Antibody mutations against a Pseudomonas antitoxin protein

The target is an antitoxin Xre/MbcA/ParS-like toxin-binding domain-containing protein from Pseudomonas.

Target sequence: MSQLELLRLVQTGFFFSDVKCMVESSSLFKARNLVRRITGISTRSVHRLSHSVQAHRLDAQQSAVAFQYAKGLELASKVFGSQMLAEQWLCRPCGRLMGFVPFEMLDTSLGFSVVADYLERLRLGVYQ

Starting antibody Fv, with the heavy chain (HC) and light chain (LC) each numbered sequentially: VH: QVQLVQSGAEVKKPGASVKVSCKASGYTSTDYLLSWVRQAPGQGLEWMGVIFYEGLTDYAQKLQGRVTMTTDTSTSTAYMELRSLRSDDTAVYYCARLVRGSYAVWGQGTTVTVSS VL: DIQMTQSPSSLSASVGDRVTITCRASEDIDDDLSWYQQKPGKAPKLLIYAADKLQTGVPSRFSGSGSGTDFTLTISSLQPEDFATYYCQQTYNPTTFGQGTKLEIK

In silico complex, binder last:
């Protein structure tokens, strides 16, 4: 999928079900209640939306944040070769990121870009 | 170029522990991924786990609870300790660096023999 | 865990032959697939990474293809030094190896 096609998808908005499925694939995302963090939707409201005849869409800002979390985990998992290790790394302060916790950086576009850049450098062996 | 040099062969009795070292020669940083892979005689390659910095590890499920991987950055050396050894732990143990999603650099291997 | 199944488990061929070895993943691993060559008493040697990218210093007679679940290693014209065991490896999550393919001289 090209970057322009992905931008169009984000601007159109992800379905709530796509975000829920993404969150359920990750112990970290479930433990941090990421559905609520991205959408603001309570547990009761999640139940109602799961029974809706029409698919609920996130707005563009919520969709961009959902993408950043999904992509951040995907990139880290590829670099570390292990989703478990990637999830551990995301939750710990990173010295090369000035002690920031990478997971906490993923909810802004700037923070995501900084994390993604570090992961690419690590993947290419720049630090070896 | 970075080379990985492993400690020498070991003979152990069942129930003992073994600790294999893997030293990086040349200049290296601390931000690298190191995996351990073993190979029993006549068998294929078996992933044991991966370490990124001391404390960030993922171990193969069948070895969970028996294996510990650590690093000593002052000596550029990684260690793999396997406890409660059994005869089916007899194998050649390799360390390898993960770069670009692959193991491009391997240690020479360490033979561990577990026998009565 | 993602299972990696290689075919065939062993293969006899002559110098100059074209050889194809396949590897099937139990689920979609994108292109996170590597191929290794191993000779007796030696550590594995990386041949192909990211499914189709040739590692530096590896002869161009080696090539890889595939994505998703089905992957192929091809040796276009076997040389005497190519008789070895070959392994595929996924690094999608968490890493696992195929069981190996032994390539022997006919």
């Amino acid at each position: 999928m090209s970057q322009l096609e992905l931008l169009r998808l984000v601007q159109t908005g992800f379905f709530f079900s796509d975000v829920k499925c993404m969150v359920e694939s990750s112990s970290l995302f479930k433990a941090r209640n990421l559905v609520r963090r991205i959408t603001g939707i309570s547990t009761r409201s999640v139940h109602r939306l799961s029974h809706s005849v029409q698919a609920h869409r996130l707005d563009a800002q919520q969709s961009a944040v959902a993408f950043q979390y999904a992509k951040g985990l995907e990139l880290a998992s590829k670099v570390f070769g292990s989703q478990m290790l990637a999830e551990q790394w995301l939750c710990r302060p990173c010295g090369r990121l000035m002690g920031f916790v990478p997971f906490e950086m993923l909810d802004t576009s700037l923070g995501f870009s900084v994390v993604a850049d570090y992961l690419e450098r690590l993947r290419l062996g720049v630090y070896q | 170029q970075v080379q990985l040099v492993q400690s020498g062969a070991e003979v152990k009795k069942p129930g003992a522990s073994v600790k294999v070292s893997c030293k990086a020669s040349g200049y290296t940083s601390t931000d690298y991924l190191l995996s351990w892979v073993r190979q029993a005689p006549g068998q294929g390659l078996e992933w044991m786990g991966v370490i990124f910095y001391e404390g960030l590890t993922d171990y193969a499920q069948k070895l969970q609870g028996r294996v510990t991987m650590t690093t000593d950055t002052s000596t550029s050396t990684a260690y793999m300790e396997l406890r409660s050894l059994r005869s089916d732990d007899t194998a050649v143990y390799y360390c390898a660096r993960l770069v670009r999603g692959s193991y491009a650099v391997w240690g020479q291997g360490t033979t561990v023999t577990v026998s009565s | 865990d993602i299972q990696m199944t290689q075919s065939p488990s062993s293969l006899s061929a002559s110098v100059g032959d074209r050889v194809t070895i396949t590897c099937r993943a139990s689920e979609d691993i994108d292109d996170d697939l590597s191929w290794y060559q191993q000779k007796p008493g030696k550590a594995p040697k990386l041949l192909i990474y990211a499914a189709d990218k040739l590692q530096t210093g590896v002869p161009s007679r080696f090539s890889g293809s595939g994505s998703g679940t089905d992957f192929t290693l091809t040796i276009s014209s076997l040389q005497p030094e190519d008789f070895a065991t070959y392994y595929c490896q996924q690094t999608y999550n968490p890493t696992t190896f195929g069981q190996g393919t032994k390539l022997e001289i006919k």

All structures and outcomes here are computed predictions, and no binding has been measured.

Trial 1. LC T91, in CDR-L3, grazes target G81. Would you expect T to L at position 91 to help the binder engage the target? Prediction: No, it should greatly hinder engagement, so threonine stays. The variant cannot be placed reliably on the target. Leucine may be too bulky here, though so slight a contact explains little.

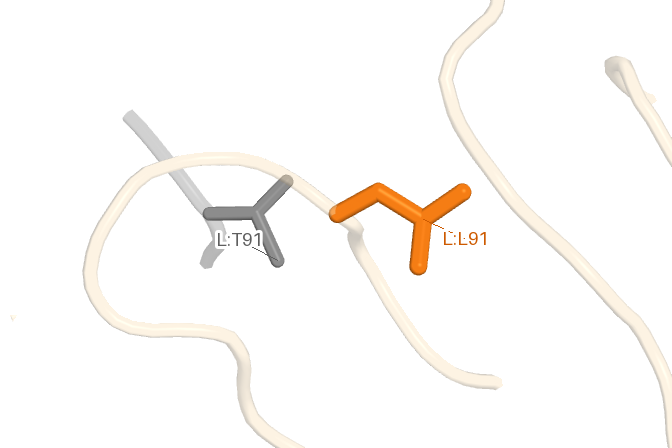
LC T91L, with no target residue near enough to draw; close-ups show old side chains in gray, new ones in orange and target residues in blue. Dashes in these pictures mark polar contacts in a single prediction; some don't hold up in repeat predictions, and the text doesn't count them.

Trial 2. LC N93, in CDR-L3, hydrogen-bonds to the backbone of target Q83. Might N to D at position 93 be expected to weaken binding? Prediction: Yes, much poorer binding is expected, and the mutation is dropped. No dependable complex emerges. Asparagine can donate a hydrogen bond to a backbone carbonyl and aspartate cannot, which may account for the loss.

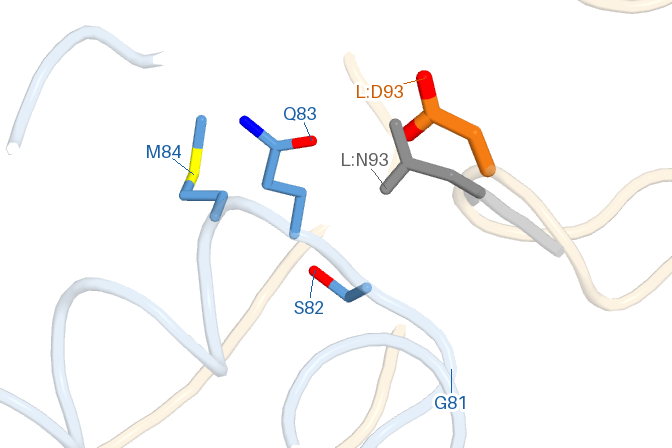
LC N93D overlaid on the earlier pose, near target G81, S82, Q83 and M84.

Trial 3. LC D30, in CDR-L1, forms a salt bridge with target K78. Compare D to P at position 30 with the best design so far: which should bind more tightly? Prediction: The best design so far, by a wide margin. The variant's placement is uncertain. Proline removes the charge and restricts the backbone, and either could be responsible.

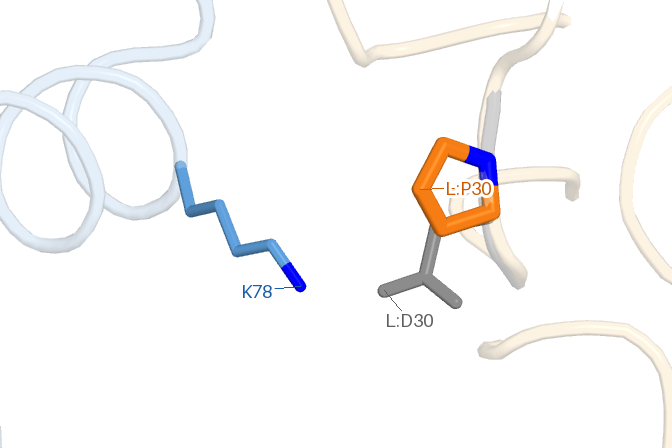
LC D30P overlaid on the earlier pose, beside target K78.

Trial 4. HC V50, in CDR-H2, rests against target L85. Is V to Y at position 50 likely to be harmful or helpful? Prediction: Very harmful, apparently, so valine stays. No convincing binding arrangement is found. A large ring probably does not fit where a small hydrophobic side chain meets the target helix.

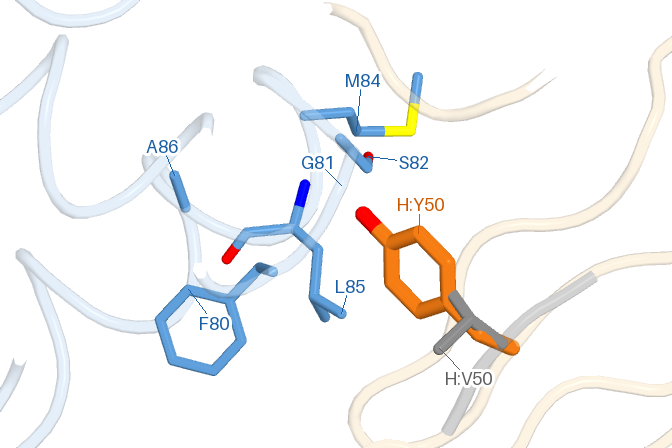
HC V50Y overlaid on the earlier pose, near target F80, M84 and L85.

Trial 5. HC D31 forms a salt bridge with target R96, hydrogen-bonds to Y118 and touches Y127. HC L33 contacts target V79 and F80, HC F52 contacts target F80, W89 and L122, and the HC T57 backbone bonds to target Q88. Should D to L at position 31, L to V at 33, F to I at 52 and T to S at 57 together make binding worse? Prediction: Yes, far worse, and none is kept. The complex is no longer modelled with confidence. Losing a charge and shrinking two hydrophobic side chains could each hurt, but their effects cannot be separated.

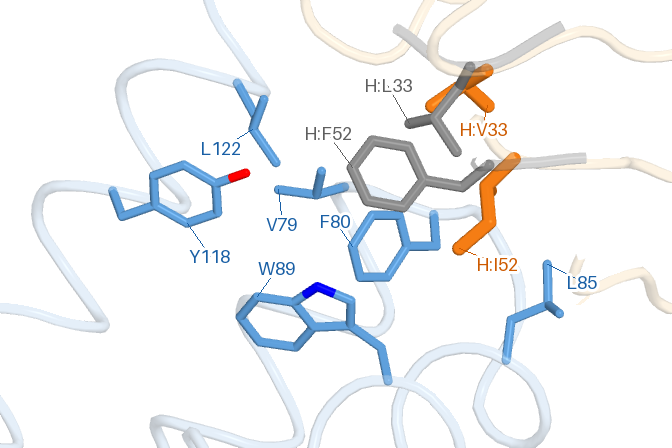
HC F52I and L33V, near target V79, F80, W89 and L122.

Trial 6. HC L33, in CDR-H1, lies against target V79 and F80. Is L to I at position 33, on its own, predicted to be better, worse or the same? Prediction: Much worse, so leucine stays. The variant has no reliable pose. Isoleucine branches closer to the backbone and may fit these surroundings poorly, but the contacts do not explain so large an effect.

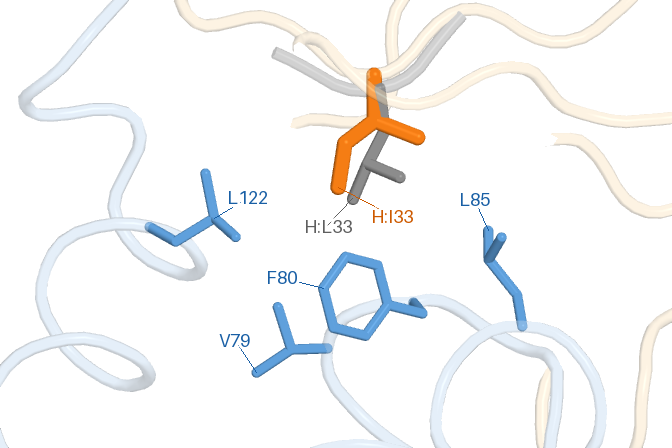
HC L33I overlaid on the earlier pose, near target V79, F80, L85 and L122.

Trial 7. HC F52 contacts target F80, W89 and L122, and HC L56 contacts target Q88, W89 and R92. HC D58 hydrogen-bonds to target S82 and touches M84, while LC Y92 brushes target S77. Would you expect F to Y at HC position 52, L to R at HC 56, D to E at HC 58 and Y to L at LC 92 to help? Prediction: No, they should severely hinder engagement, and all are dropped. No trustworthy complex forms in the model. A hydroxyl in a hydrophobic patch or an arginine beside target R92 could be costly, though neither is isolated.

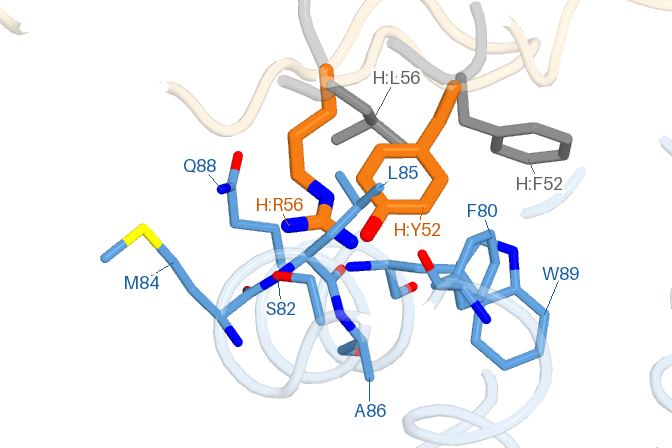
HC F52Y and L56R overlaid on the earlier pose, near target F80, L85, Q88 and W89.

Trial 8. HC L98, in CDR-H3, only skims target V79, F80, G81 and Q128. Might L to R at position 98 be expected to weaken binding? Prediction: No, it should bind better, and this becomes the best design so far. HC R98 hydrogen-bonds to the backbone of target K78 and V79 and lies against F80. Its long side chain probably reaches carbonyls exposed at the helix end, which suit a positively charged donor.

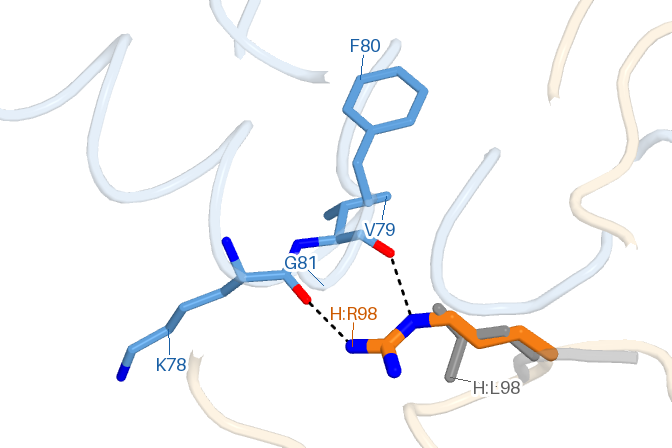
HC L98R, near target K78, V79, F80 and G81.

Trial 9. LC P94, in CDR-L3, lightly touches target G81. Compare P to N at position 94 with the best design so far: which should bind more tightly? Prediction: The best design so far, so proline stays. LC N94 gains a backbone-to-backbone hydrogen bond with target G81. However, HC Y27 and Y32 lose contact with target Q128, and HC S29 loses its bond to the backbone of target Y127. These distant losses may outweigh the local gain.

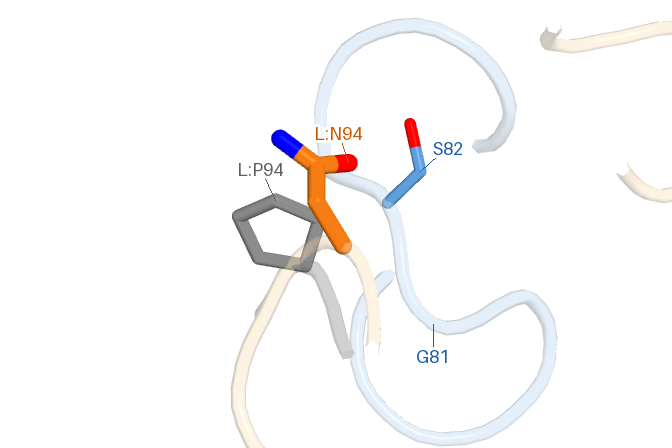
LC P94N, near target G81 and S82.

Trial 10. With HC R98 in place, HC L33 contacts target F80. Is L to I at position 33 likely to be harmful or helpful now? Prediction: Helpful, apparently, and it is carried forward. HC I33 touches target V79, F80 and L122, although HC S29 loses its packing against target Y127. Only HC R98 distinguishes this variant from that of trial 6. The arginine may settle the interface so that isoleucine can fill the hydrophobic patch.

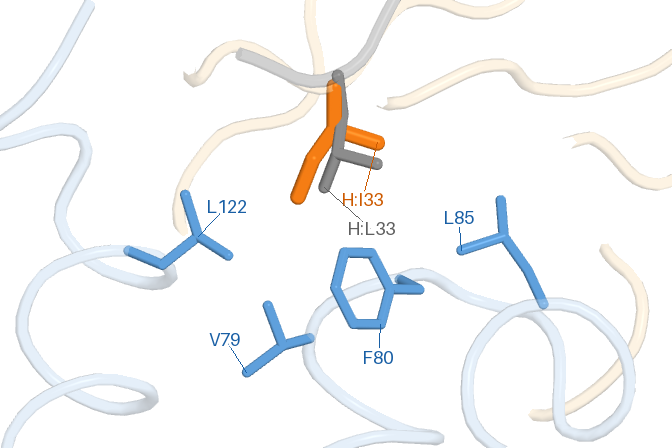
HC L33I, near target V79, F80, L85 and L122.

Trial 11. HC D31, in CDR-H1, pairs with target R96, touches Y127 and hydrogen-bonds to Y118. Should D to E at position 31 make binding worse? Prediction: No, it should be about the same, and aspartate stays. HC E31 keeps the salt bridge and the contact with target Y127 but loses the bond to Y118. The charge seems to matter more than the exact length.

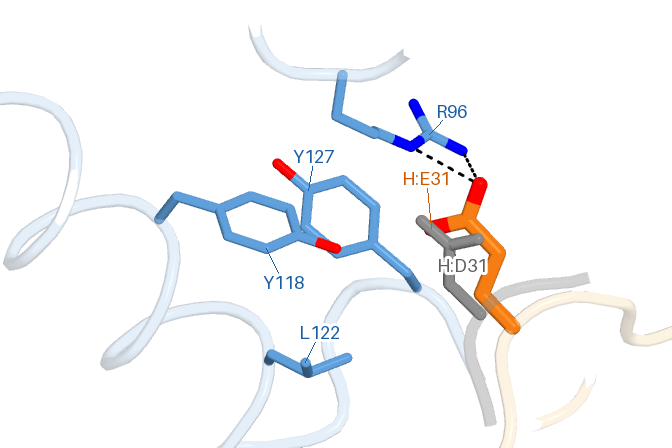
HC D31E, near target R96, Y118, L122 and Y127.

Trial 12. HC D31 still contacts target R96, Y118 and Y127. LC L33 has no steady target contact, LC Y92 leans on target K78, and LC P94 grazes target G81. Is combining D to E at HC position 31, L to F at LC 33, Y to K at LC 92 and P to R at LC 94 predicted to be better, worse or the same? Prediction: Better, and all four are kept. HC E31 retains its salt bridge and trades the bond to target Y118 for a backbone-to-backbone bond with Y127. LC R94 bonds similarly to target G81, LC K92 only brushes target S77 and G81, and LC F33 still makes no steady contact. LC D30 loses its salt bridge with target K78, and LC N93 loses its packing against target S82 and Q83. No single mutation can be credited: HC E31 alone is neutral, and the bond to target G81 is not enough in trial 9.

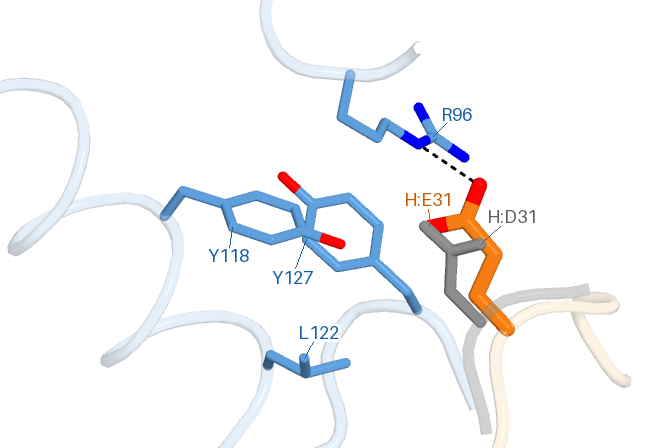
HC D31E, near target R96, Y118, L122 and Y127.

Trial 13. HC E54, in CDR-H2, forms a salt bridge with target R92. Would you expect E to Q at position 54 to help? Prediction: No, engagement seems unaffected, so glutamate stays. HC Q54 only grazes target R92, while HC F52 gains contact with target L85. The salt bridge may contribute little, or the new packing may offset its loss.

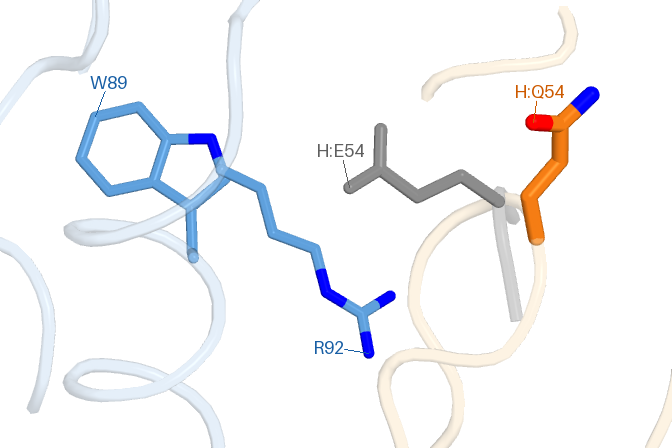
HC E54Q, near target W89 and R92.

Trial 14. HC Y32 touches target Q128, and HC F52 contacts target F80, W89 and L122. HC D58 hydrogen-bonds to target S82, and LC N93 to the backbone of target Q83. Might Y to H at HC position 32, F to L at HC 52, D to N at HC 58 and N to H at LC 93 be expected to weaken binding? Prediction: Yes, far poorer binding is expected, and none is kept. The variant cannot be positioned with confidence. Lost aromatic packing and altered hydrogen bonds are plausible causes, but the blame cannot be assigned.

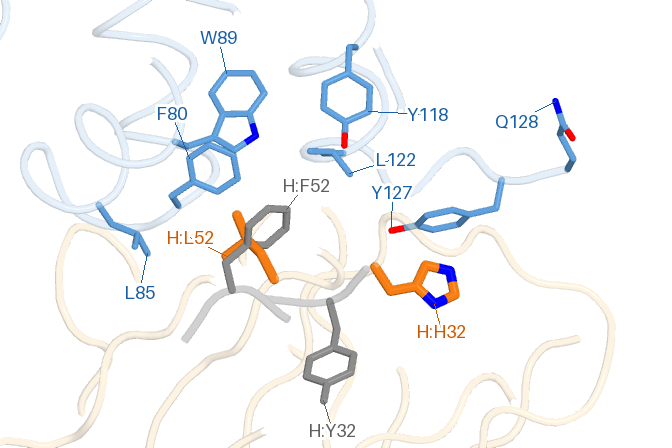
HC F52L and Y32H, near target F80, W89, L122, Y127 and Q128.

The best design overall comes from trial 12 and carries HC D31E, L33I and L98R with LC L33F, Y92K and P94R. It is predicted to bind far better than the starting design, with a confidently modelled interface.

Final sequence: VH: QVQLVQSGAEVKKPGASVKVSCKASGYTSTEYILSWVRQAPGQGLEWMGVIFYEGLTDYAQKLQGRVTMTTDTSTSTAYMELRSLRSDDTAVYYCARRVRGSYAVWGQGTTVTVSS VL: DIQMTQSPSSLSASVGDRVTITCRASEDIDDDFSWYQQKPGKAPKLLIYAADKLQTGVPSRFSGSGSGTDFTLTISSLQPEDFATYYCQQTKNRTTFGQGTKLEIK

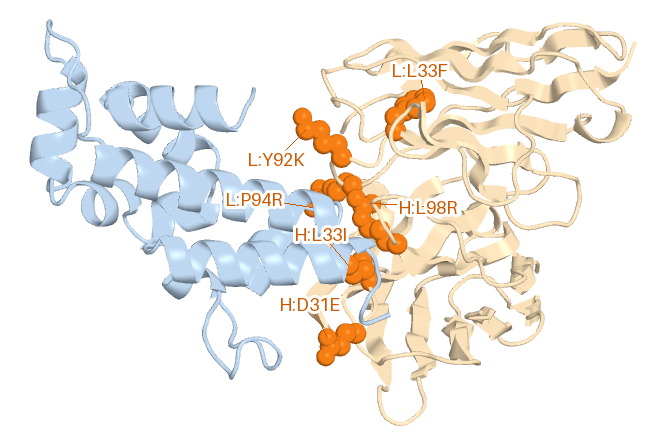
The final complex, with the target in pale blue, the binder in pale orange and the side chains that differ from the start as orange spheres.

The predictions favor hydrophobic cover for target V79, F80, L85, W89 and L122, supplied by HC I33, V50, F52 and L56. They favor arginine at HC 98 to bond with the backbone of target K78 and V79, and isoleucine at HC 33 helps only once that arginine is present.

Around this patch, the favored design has an acid at HC 31 facing target R96, and LC D32 pairs with target K78. The acid at HC 54 appears optional. HC D58 bonds to target S82 and LC N93 to the backbone of Q83. HC S29 and Y32 hold the target's end at Y127 and Q128, while HC V99 and R100 cover target R123 to G125.

The predictions argue against tyrosine at HC 50, leucine at LC 91, aspartate at LC 93, proline at LC 30 and asparagine at LC 94. Replacing HC F52 or D58 also looks risky, although both are changed only in combination with other mutations.